Interviewer: A glutamate on one of the target's loops meets a lysine, a tyrosine and a phenylalanine from the starting antibody Fv. The target is an arthropod PNT domain-containing protein.

Target sequence: MPAQVPPLTPGTNKKMTEALKASFASWEKEQIKLNIVKDPREWNETAVEHWLSWAIREFSLEGVKLQQFCMRGKDICAMGKEAFLARAPPFMGDILWEHLEILQKGVEYTDCYPP

Starting Fv: VH: QVQLQQSDAELVKPGASVKISCKASGYDFLLHGVHWVKQKPEQGLEWIGYIFPFFDYTKYNEKFKGKATLTADKSSSTAYMQLNSLTSEDSAVYFCKMGVEGYWGQGTTLTVSS VL: DIVMTQSQKFMSTSLGNRVSVTCKASQNLYYVLAWFQQKPGQSPKTLIYSVPLRASGVPDRFTGSGSGTDFTLTINNVQSEDLAEYFCQQDLSFPTTFGGGTKLEIK

Predicted starting complex, target first:
């Protein structure tokens, strides 16, 4: 039987979010080395390319086409989840979107919440 | 730290099967693909395929479909590659690898001998 | 499949010199190009995991440059432990593919 990717559910997204937090250190290291700002809404096209390149390698994402994301970080962040997921294969796009949301919330929470 | 520990070298006869393991530690095994790479002396490196453990999703190089089967045990953070119907052409060193910085296992030497 | 070409199979140099290993891709890789070092009898070691980023613990004398289809690994101030084979790899598209390798000798 060929392998089949399970359908996304709210529970699947939650587990994915928790696992992605463990990978933050890896992106943070690359971000610092490349002098990329933390807030993805401030990324230029080159920073977006580096982020996608990192994610493709880190999670071995199949079918993500960088040419579909030749835009600024603010444009990616503003397009909304449904439009974002339409640009990537199922599950692969969900991983990217979850990480993107975590990065945006991390900026907001770090500034507002004491540790 | 990321560590990929592979099983010991194997000496097997033609026609047999072998299962090579790759135990991962120091990272979240579920959301990182484990890649398998074959290296024969003087023939360079060939990608066999990968497994994404969270979804049990596999992708194979067409050259290795039917030869290799990739699986993962999520509870032990261990990836496996089974090689079937072994011939002398399968004698090689096999590596697992993962991650942004491309961490590699130490390699498993397979010798298929009559 | 994306073809990775390392046109120089062998290179010789002297201690302290600068050497450049080249890699050409058949398609645009953006920055998704890695460089590995493999010493005899050992597993590959990642030097550059995405141009220009060095892996942890890799000395600054190793630098990766290029983008698109033409990439270079530069080794400055070559040391005796740099005796190895060097491979490039694209990890943008499946099947991921490797260059044929460049063996570096130190006179």
């Amino acid at each position: 039987m060929p392998a089949q990717v399970p359908p996304l559910t709210p529970g699947t997204n939650k587990k994915m979010t928790e696992a992605l937090k463990a990978s933050f250190a890896s992106w943070e290291k690359e971000q610092i080395k490349l002098n990329i700002v933390k807030d993805p809404r401030e990324w230029n096209e080159t920073a977006v390319e580096h982020w996608l390149s990192w994610a493709i390698r880190e999670f071995s994402l199949e079918g993500v086409k960088l040419q579909q994301f030749c835009m600024r970080g603010k444009d990616i962040c503003a397009m909304g989840k449904e439009a974002f997921l339409a640009r990537a294969p199922p599950f692969m796009g969900d991983i990217l979107w979850e990480h993107l949301e975590i990065l945006q919330k991390g900026v907001e929470y770090t500034d507002c919440y004491p540790p | 730290q990321v560590q990929l520990q592979q099983s010991d070298a194997e000496l097997v006869k033609p026609g047999a099967s072998v299962k090579i393991s790759c135990k991962a530690s120091g990272y979240d095994f579920l959301l990182h693909g484990v890649h398998w790479v074959k290296q024969k002396p003087e023939q360079g490196l060939e990608w066999i395929g990968y497994i994404f453990p969270f979804f049990d999703y596999t992708k194979y190089n067409e050259k290795f479909k039917g030869k290799a089967t990739l699986t993962a045990d999520k509870s032990s953070s261990t990836a496996y590659m089974q090689l079937n119907s072994l011939t002398s052409e399968d004698s090689a060193v096999y590596f697992c690898k993962m991650g942004v910085e491309g961490y590699w296992g130490q390699g498993t030497t397979l010798t298929v001998s009559s | 499949d994306i073809v990775m070409t390392q046109s120089q199979k062998f290179m010789s140099t002297s201690l302290g010199n600068r050497v450049s290993v080249t890699c050409k891709a058949s398609q645009n890789l953006y920055y998704v190009l890695a460089w590995f070092q493999q010493k005899p009898g050992q597993s590959p070691k990642t030097l550059i995991y995405s141009v220009p980023l060095r892996a942890s613990g890799v000395p600054d004398r190793f630098t990766g440059s290029g983008s698109g289809t033409d990439f270079t690994l530069t080794i400055n101030n070559v040391q005796s432990e740099d005796l190895a084979e060097y491979f490039c790899q694209q990890d943008l598209s499946f099947p991921t593919t490797f260059g044929g390798g460049t063996k570096l000798e130190i006179k």

How should I read the positions?

Designer: That glutamate is E62. Target residues have no prefix, H: and L: mark the binder's heavy and light chains, and numbering is sequential along each. Every structure and outcome here is computed, and none is measured. Each variant is compared with the parent sequence, the best design so far.

Interviewer: L:Y31 rests against H50, and L:L53 against E30, K33 and L34. True or false: L:Y31L/L:L53R strengthens binding.

Designer: False; predicted binding weakens. No reliable pose emerges. Losing the ring or placing a positive charge near K33 could each be responsible.

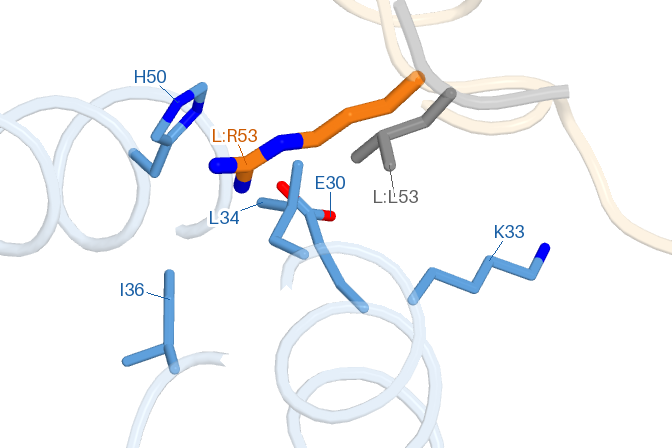
L:L53R, overlaid on the parent's pose near E30, K33 and L34, with the old side chain gray, the new one orange and target residues blue. The close-ups each come from a single predicted structure, whose polar contacts are dashed; the discussion ignores those that don't recur across predictions.

Interviewer: H:D28 touches A19, H:L31 meets M16, A19, L20 and F59, H:V100 meets E58, and L:D91 grazes I56 and R57. What is your estimate for H:D28S/H:L31I/H:V100A/L:D91S?

Designer: It strengthens binding, by this estimate, and becomes the parent. H:S28 has no steady contact, H:I31 keeps A19 and F59, H:A100 keeps E58, and L:S91 grazes I56. Shedding two negative charges may suit this acidic site, but no mutation can be credited alone.

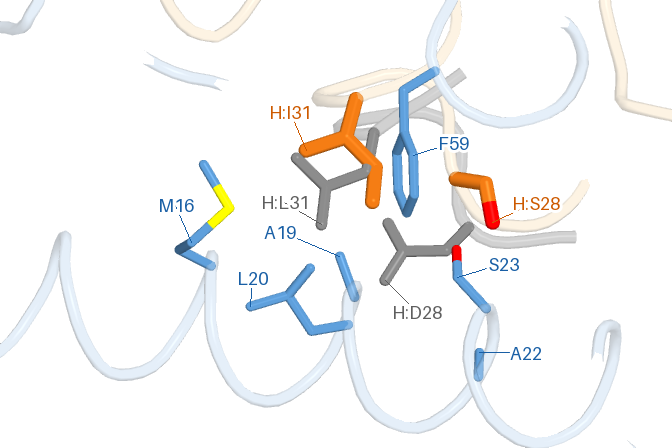
H:L31I and H:D28S near M16, A19, L20 and F59.

Interviewer: H:Y27 has no stable contact, H:Y50 hydrogen-bonds to the S60 backbone, H:F54 meets M16, and L:L53 lies against E30, K33 and L34. Evaluate H:Y27K/H:Y50Q/H:F54T/L:L53Q: better, worse or equivalent?

Designer: A far worse binder in the prediction, with no dependable pose. Three rings and a leucine give way to polar side chains, plausibly sacrificing too much packing.

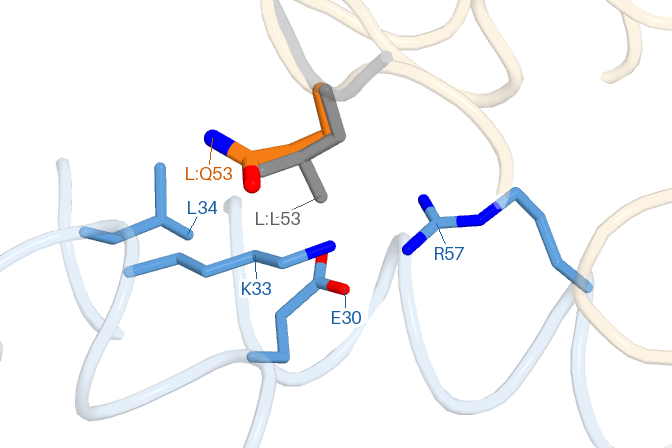
L:L53Q near E30, K33 and L34.

Interviewer: L:S50 sits against R57 and hydrogen-bonds to it. Should L:S50N bind worse than the parent?

Designer: No, about the same is expected, so the parent stays. The asparagine bonds to the S53 backbone instead. R57 gains a backbone hydrogen bond from H:A100 but also lies near the like-charged H:K97, so these shifts may cancel.

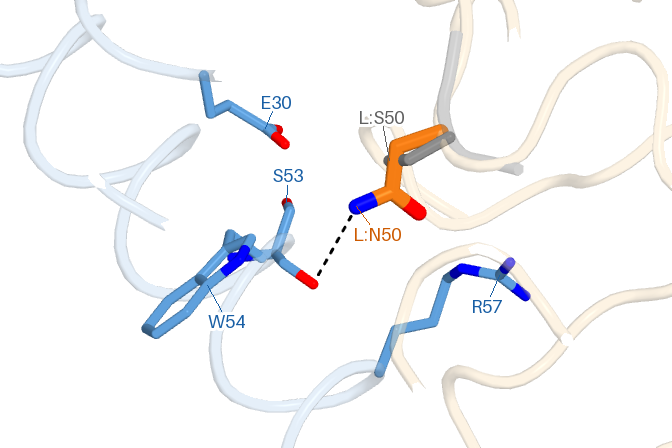
L:S50N near S53 and R57.

Interviewer: H:H35 hydrogen-bonds to S60, and H:Y50 to its backbone. Is H:H35Y/H:Y50K likely to gain or lose affinity?

Designer: Likely neither, and the parent stands. H:Y35 bonds to S60 and E62, while H:K50 keeps the backbone bond and forms a salt bridge with E62. However, H:Y57 loses its bond to E62 and H:K59 its packing there. The glutamate seems simply to trade partners.

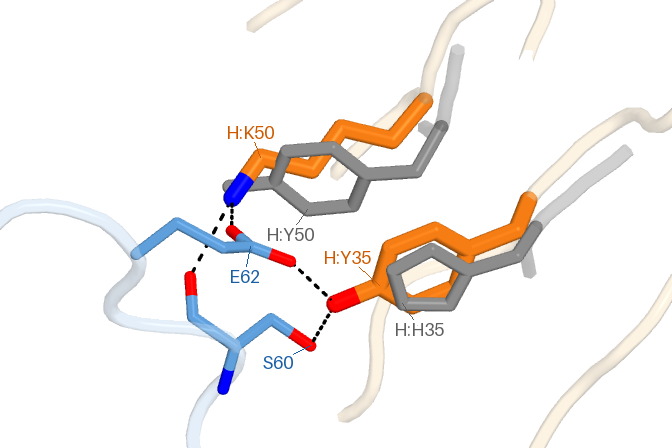
H:Y50K and H:H35Y beside S60 and E62.

Interviewer: L:Y31 leans on H50. True or false: L:Y31F strengthens binding.

Designer: True, predicted binding improves, and this is the new parent. The ring now contacts T46 and E49 as well as H50, and L:Y49 reaches E30. Without a hydroxyl to accommodate, it probably settles more snugly against the helix.

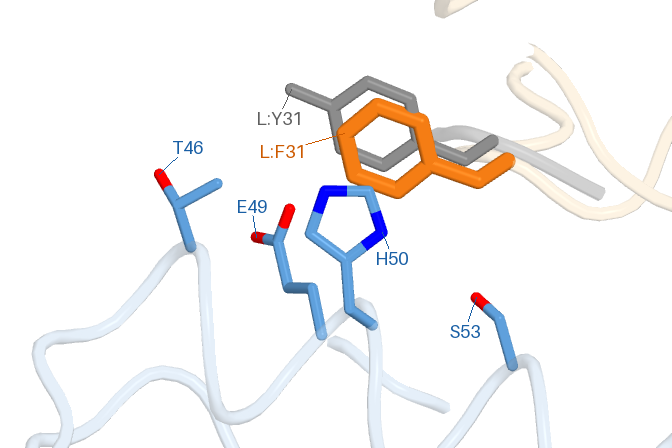
L:Y31F beside T46, E49 and H50.

Interviewer: H:I31 touches A19, and L:S50 bonds to R57. Would you estimate that H:I31S/L:S50Q strengthens, weakens or preserves binding?

Designer: It weakens it greatly, by this estimate, leaving no trustworthy pose. Serine offers little to the hydrophobic patch around A19, and glutamine may be too long beside R57. Either could be the cause.

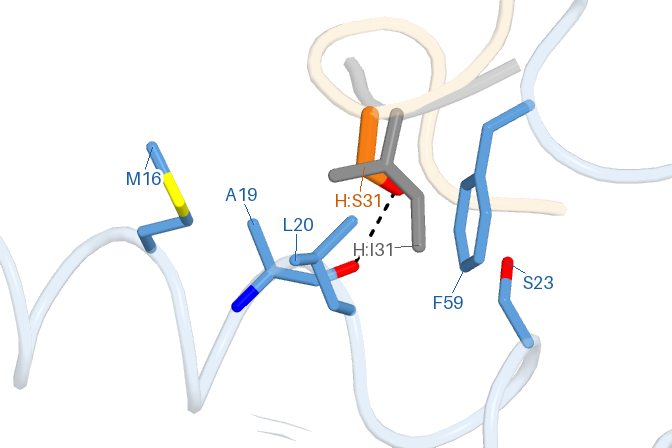
H:I31S near M16, A19 and L20.

Interviewer: H:S28 just brushes A19, and L:L53 contacts E30, K33 and L34. How does H:S28I/L:L53W compare?

Designer: It is a worse binder, as modelled. Both new residues have the same partners as before, but L:F31 loses T46 and L:P52 loses L34. The bulky tryptophan may nudge its neighbours away, though its effect is not isolated.

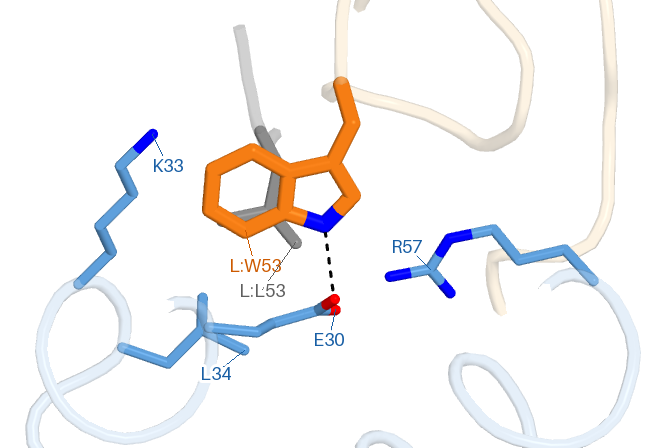
L:L53W beside E30, K33 and L34.

Interviewer: H:Y57 lies against P2 and Q4 and hydrogen-bonds to E62. Should H:Y57A bind worse?

Designer: Yes, far worse by prediction, and no convincing pose remains. Tyrosine apparently does two jobs, with its ring on the target's N-terminal segment and its hydroxyl on E62. Alanine can do neither.

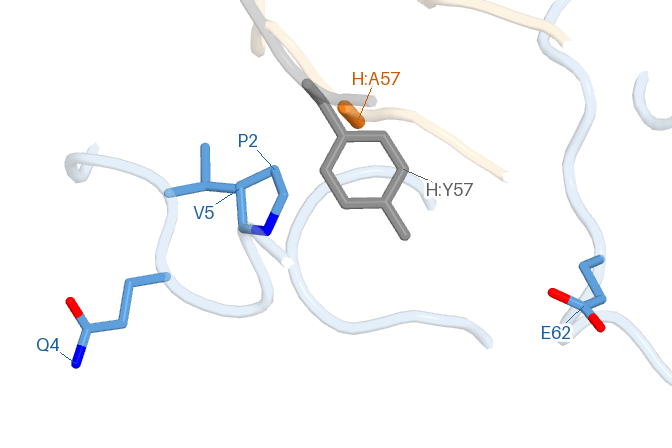
H:Y57A near P2, Q4 and E62.

Interviewer: H:F55 nestles among P6, L8, M16 and F91. Is H:F55Y likely to gain or lose affinity?

Designer: Likely to lose a great deal. Tyrosine keeps only P6 and F91, while H:F54 loses T12 and L:Y49 loses E30. This hydrophobic pocket seems to accept a polar group poorly.

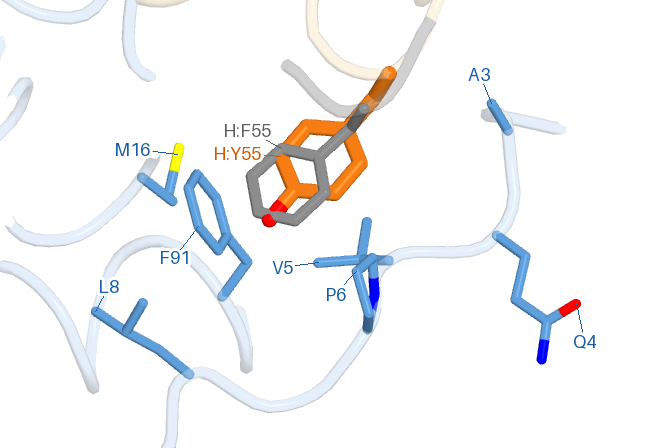
H:F55Y among P6, L8, M16 and F91.

Interviewer: The parent has H:F55 in that pocket and H:A100 against E58. True or false: H:F55N/H:A100V strengthens binding.

Designer: False; computed binding is much weaker. H:V100 still meets E58, but H:N55 touches only V5. Given the tyrosine result, I suspect the small, polar asparagine, although two residues change.

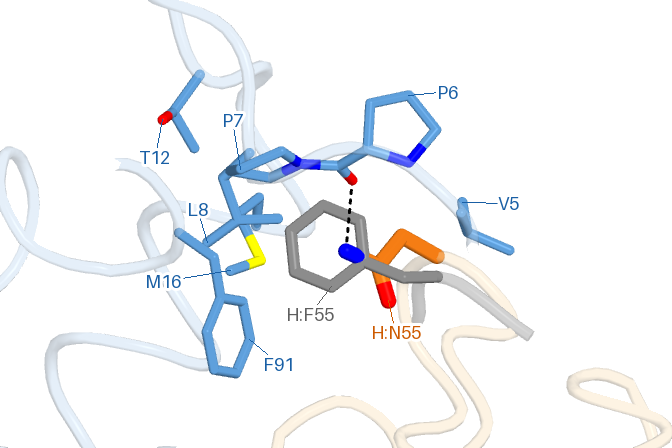
H:F55N near V5, P6, L8, M16 and F91.

Interviewer: L:F94 rests on E62. What is your estimate for L:F94L?

Designer: It weakens binding, by this estimate. Leucine still reaches E62. L:S50 loses its bond to R57 and L:P52 its contact with L34, while H:A100 gains a backbone bond to R57 and H:E101 a salt bridge with K29. These mixed changes offer no clear explanation.

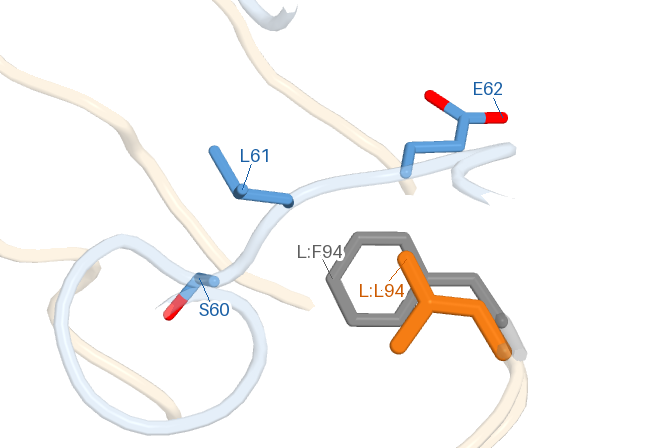
L:F94L beside S60, L61 and E62.

Interviewer: H:I31 touches A19, H:G99 skims R57, L:Y49 meets E30 and R57, and L:S91 skims I56. Evaluate H:I31M/H:G99Y/L:Y49R/L:S91W.

Designer: Equivalent in the prediction, so it is not kept. H:M31 retains A19, H:Y99 still only skims R57, and L:W91 presses on I56 and R57. L:R49 forms a salt bridge with E30 but sits near the positive K33 and R57, and H:F55 loses M16. Gains and penalties may balance.

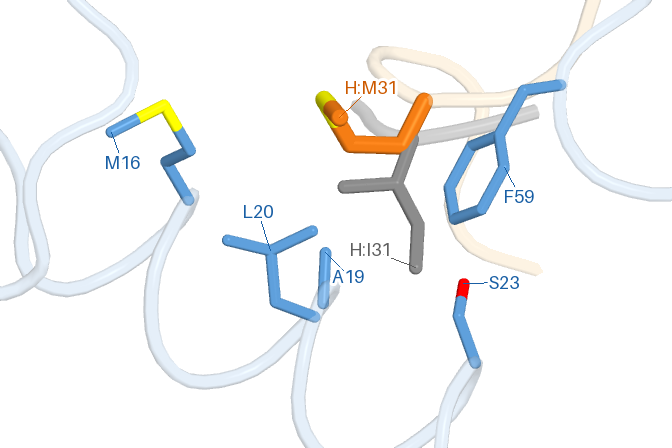
H:I31M near M16, A19 and L20.

Interviewer: H:G33 grazes S60, and H:F54 contacts T12, K15 and M16. Should H:G33A/H:F54I bind worse?

Designer: No, it is predicted to bind far better and becomes the parent. H:A33 still only grazes S60, while H:I54 meets M16 and L20. H:F52 gains S60 and H:F55 gains L20 but loses P6; H:H32 stops packing against E58. Alanine may stiffen its loop, or isoleucine may reseat the hydrophobic cluster.

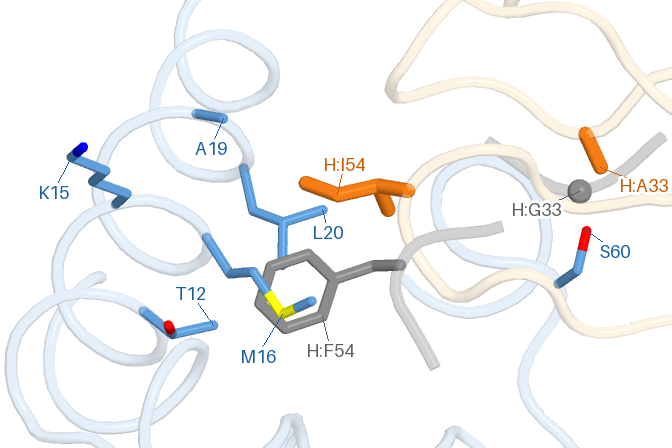
H:F54I and H:G33A near M16, L20 and S60.

Interviewer: H:I54 now sits on M16 and L20, and L:L33 makes no lasting target contact. Is H:I54F/L:L33F likely to gain or lose affinity?

Designer: Likely to gain, and it is carried forward. H:F54 covers L8, T12 and M16, H:I31 picks up M16, and H:Y50 bonds to the M1 backbone, though H:F52 leaves F59 and S60. L:F33 stays off the target, so any effect would be indirect. Since the phenylalanine returns, isoleucine is evidently not essential, which hints that H:G33A contributes to the previous gain.

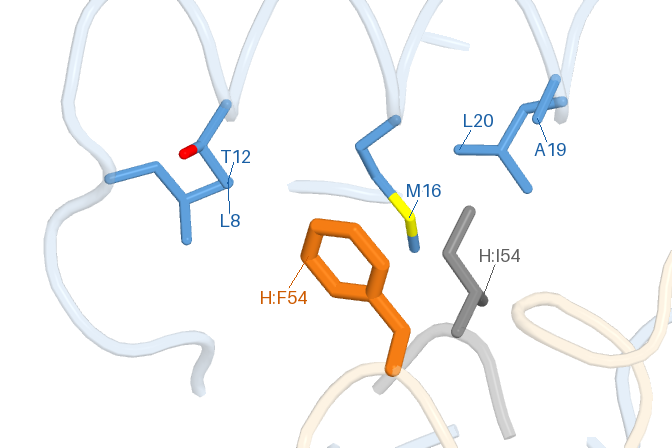
H:I54F beside L8, T12 and M16.

Interviewer: Which design is best overall?

Designer: That last one, predicted to bind far better than the start, with a confidently modelled interface. It carries H:D28S/H:L31I/H:G33A/H:V100A and L:Y31F/L:L33F/L:D91S.

Final Fv: VH: QVQLQQSDAELVKPGASVKISCKASGYSFLIHAVHWVKQKPEQGLEWIGYIFPFFDYTKYNEKFKGKATLTADKSSSTAYMQLNSLTSEDSAVYFCKMGAEGYWGQGTTLTVSS VL: DIVMTQSQKFMSTSLGNRVSVTCKASQNLYFVFAWFQQKPGQSPKTLIYSVPLRASGVPDRFTGSGSGTDFTLTINNVQSEDLAEYFCQQSLSFPTTFGGGTKLEIK

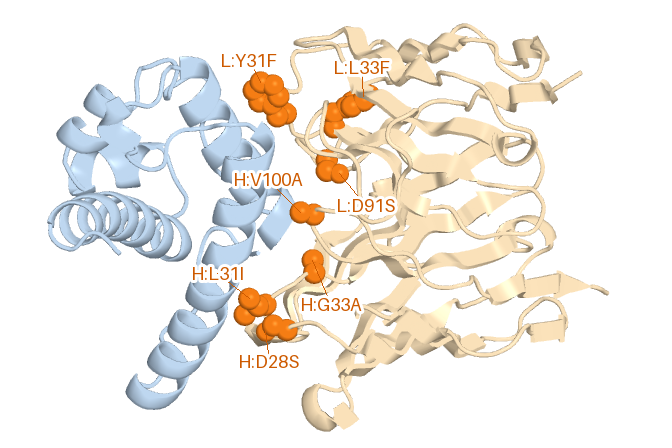
The final complex, with the target pale blue, the binder pale orange and side chains that differ from the start as orange spheres.

Interviewer: What does this target want from a binder?

Designer: The predictions favor hydrophobic cover for the N-terminal segment and the helix around M16, supplied by H:I31, H:F52, H:F54 and especially H:F55. Around S60 and E62 they favor the hydrogen bonds of H:H35, H:Y50 and H:Y57, the salt bridge from H:K59, and the ring of L:F94. H:H32 and H:A100 meet E58. In the light chain, phenylalanine beats tyrosine at L:31, and leucine remains the safest choice at L:53, although its replacements all come with other mutations.

They argue against polar side chains at H:55, trimming H:Y57 to alanine, and swapping L:F94 for leucine. Variants that add salt bridges through a new lysine or arginine only break even, so charge pairs are worth judging by what they displace and which like charges lie nearby.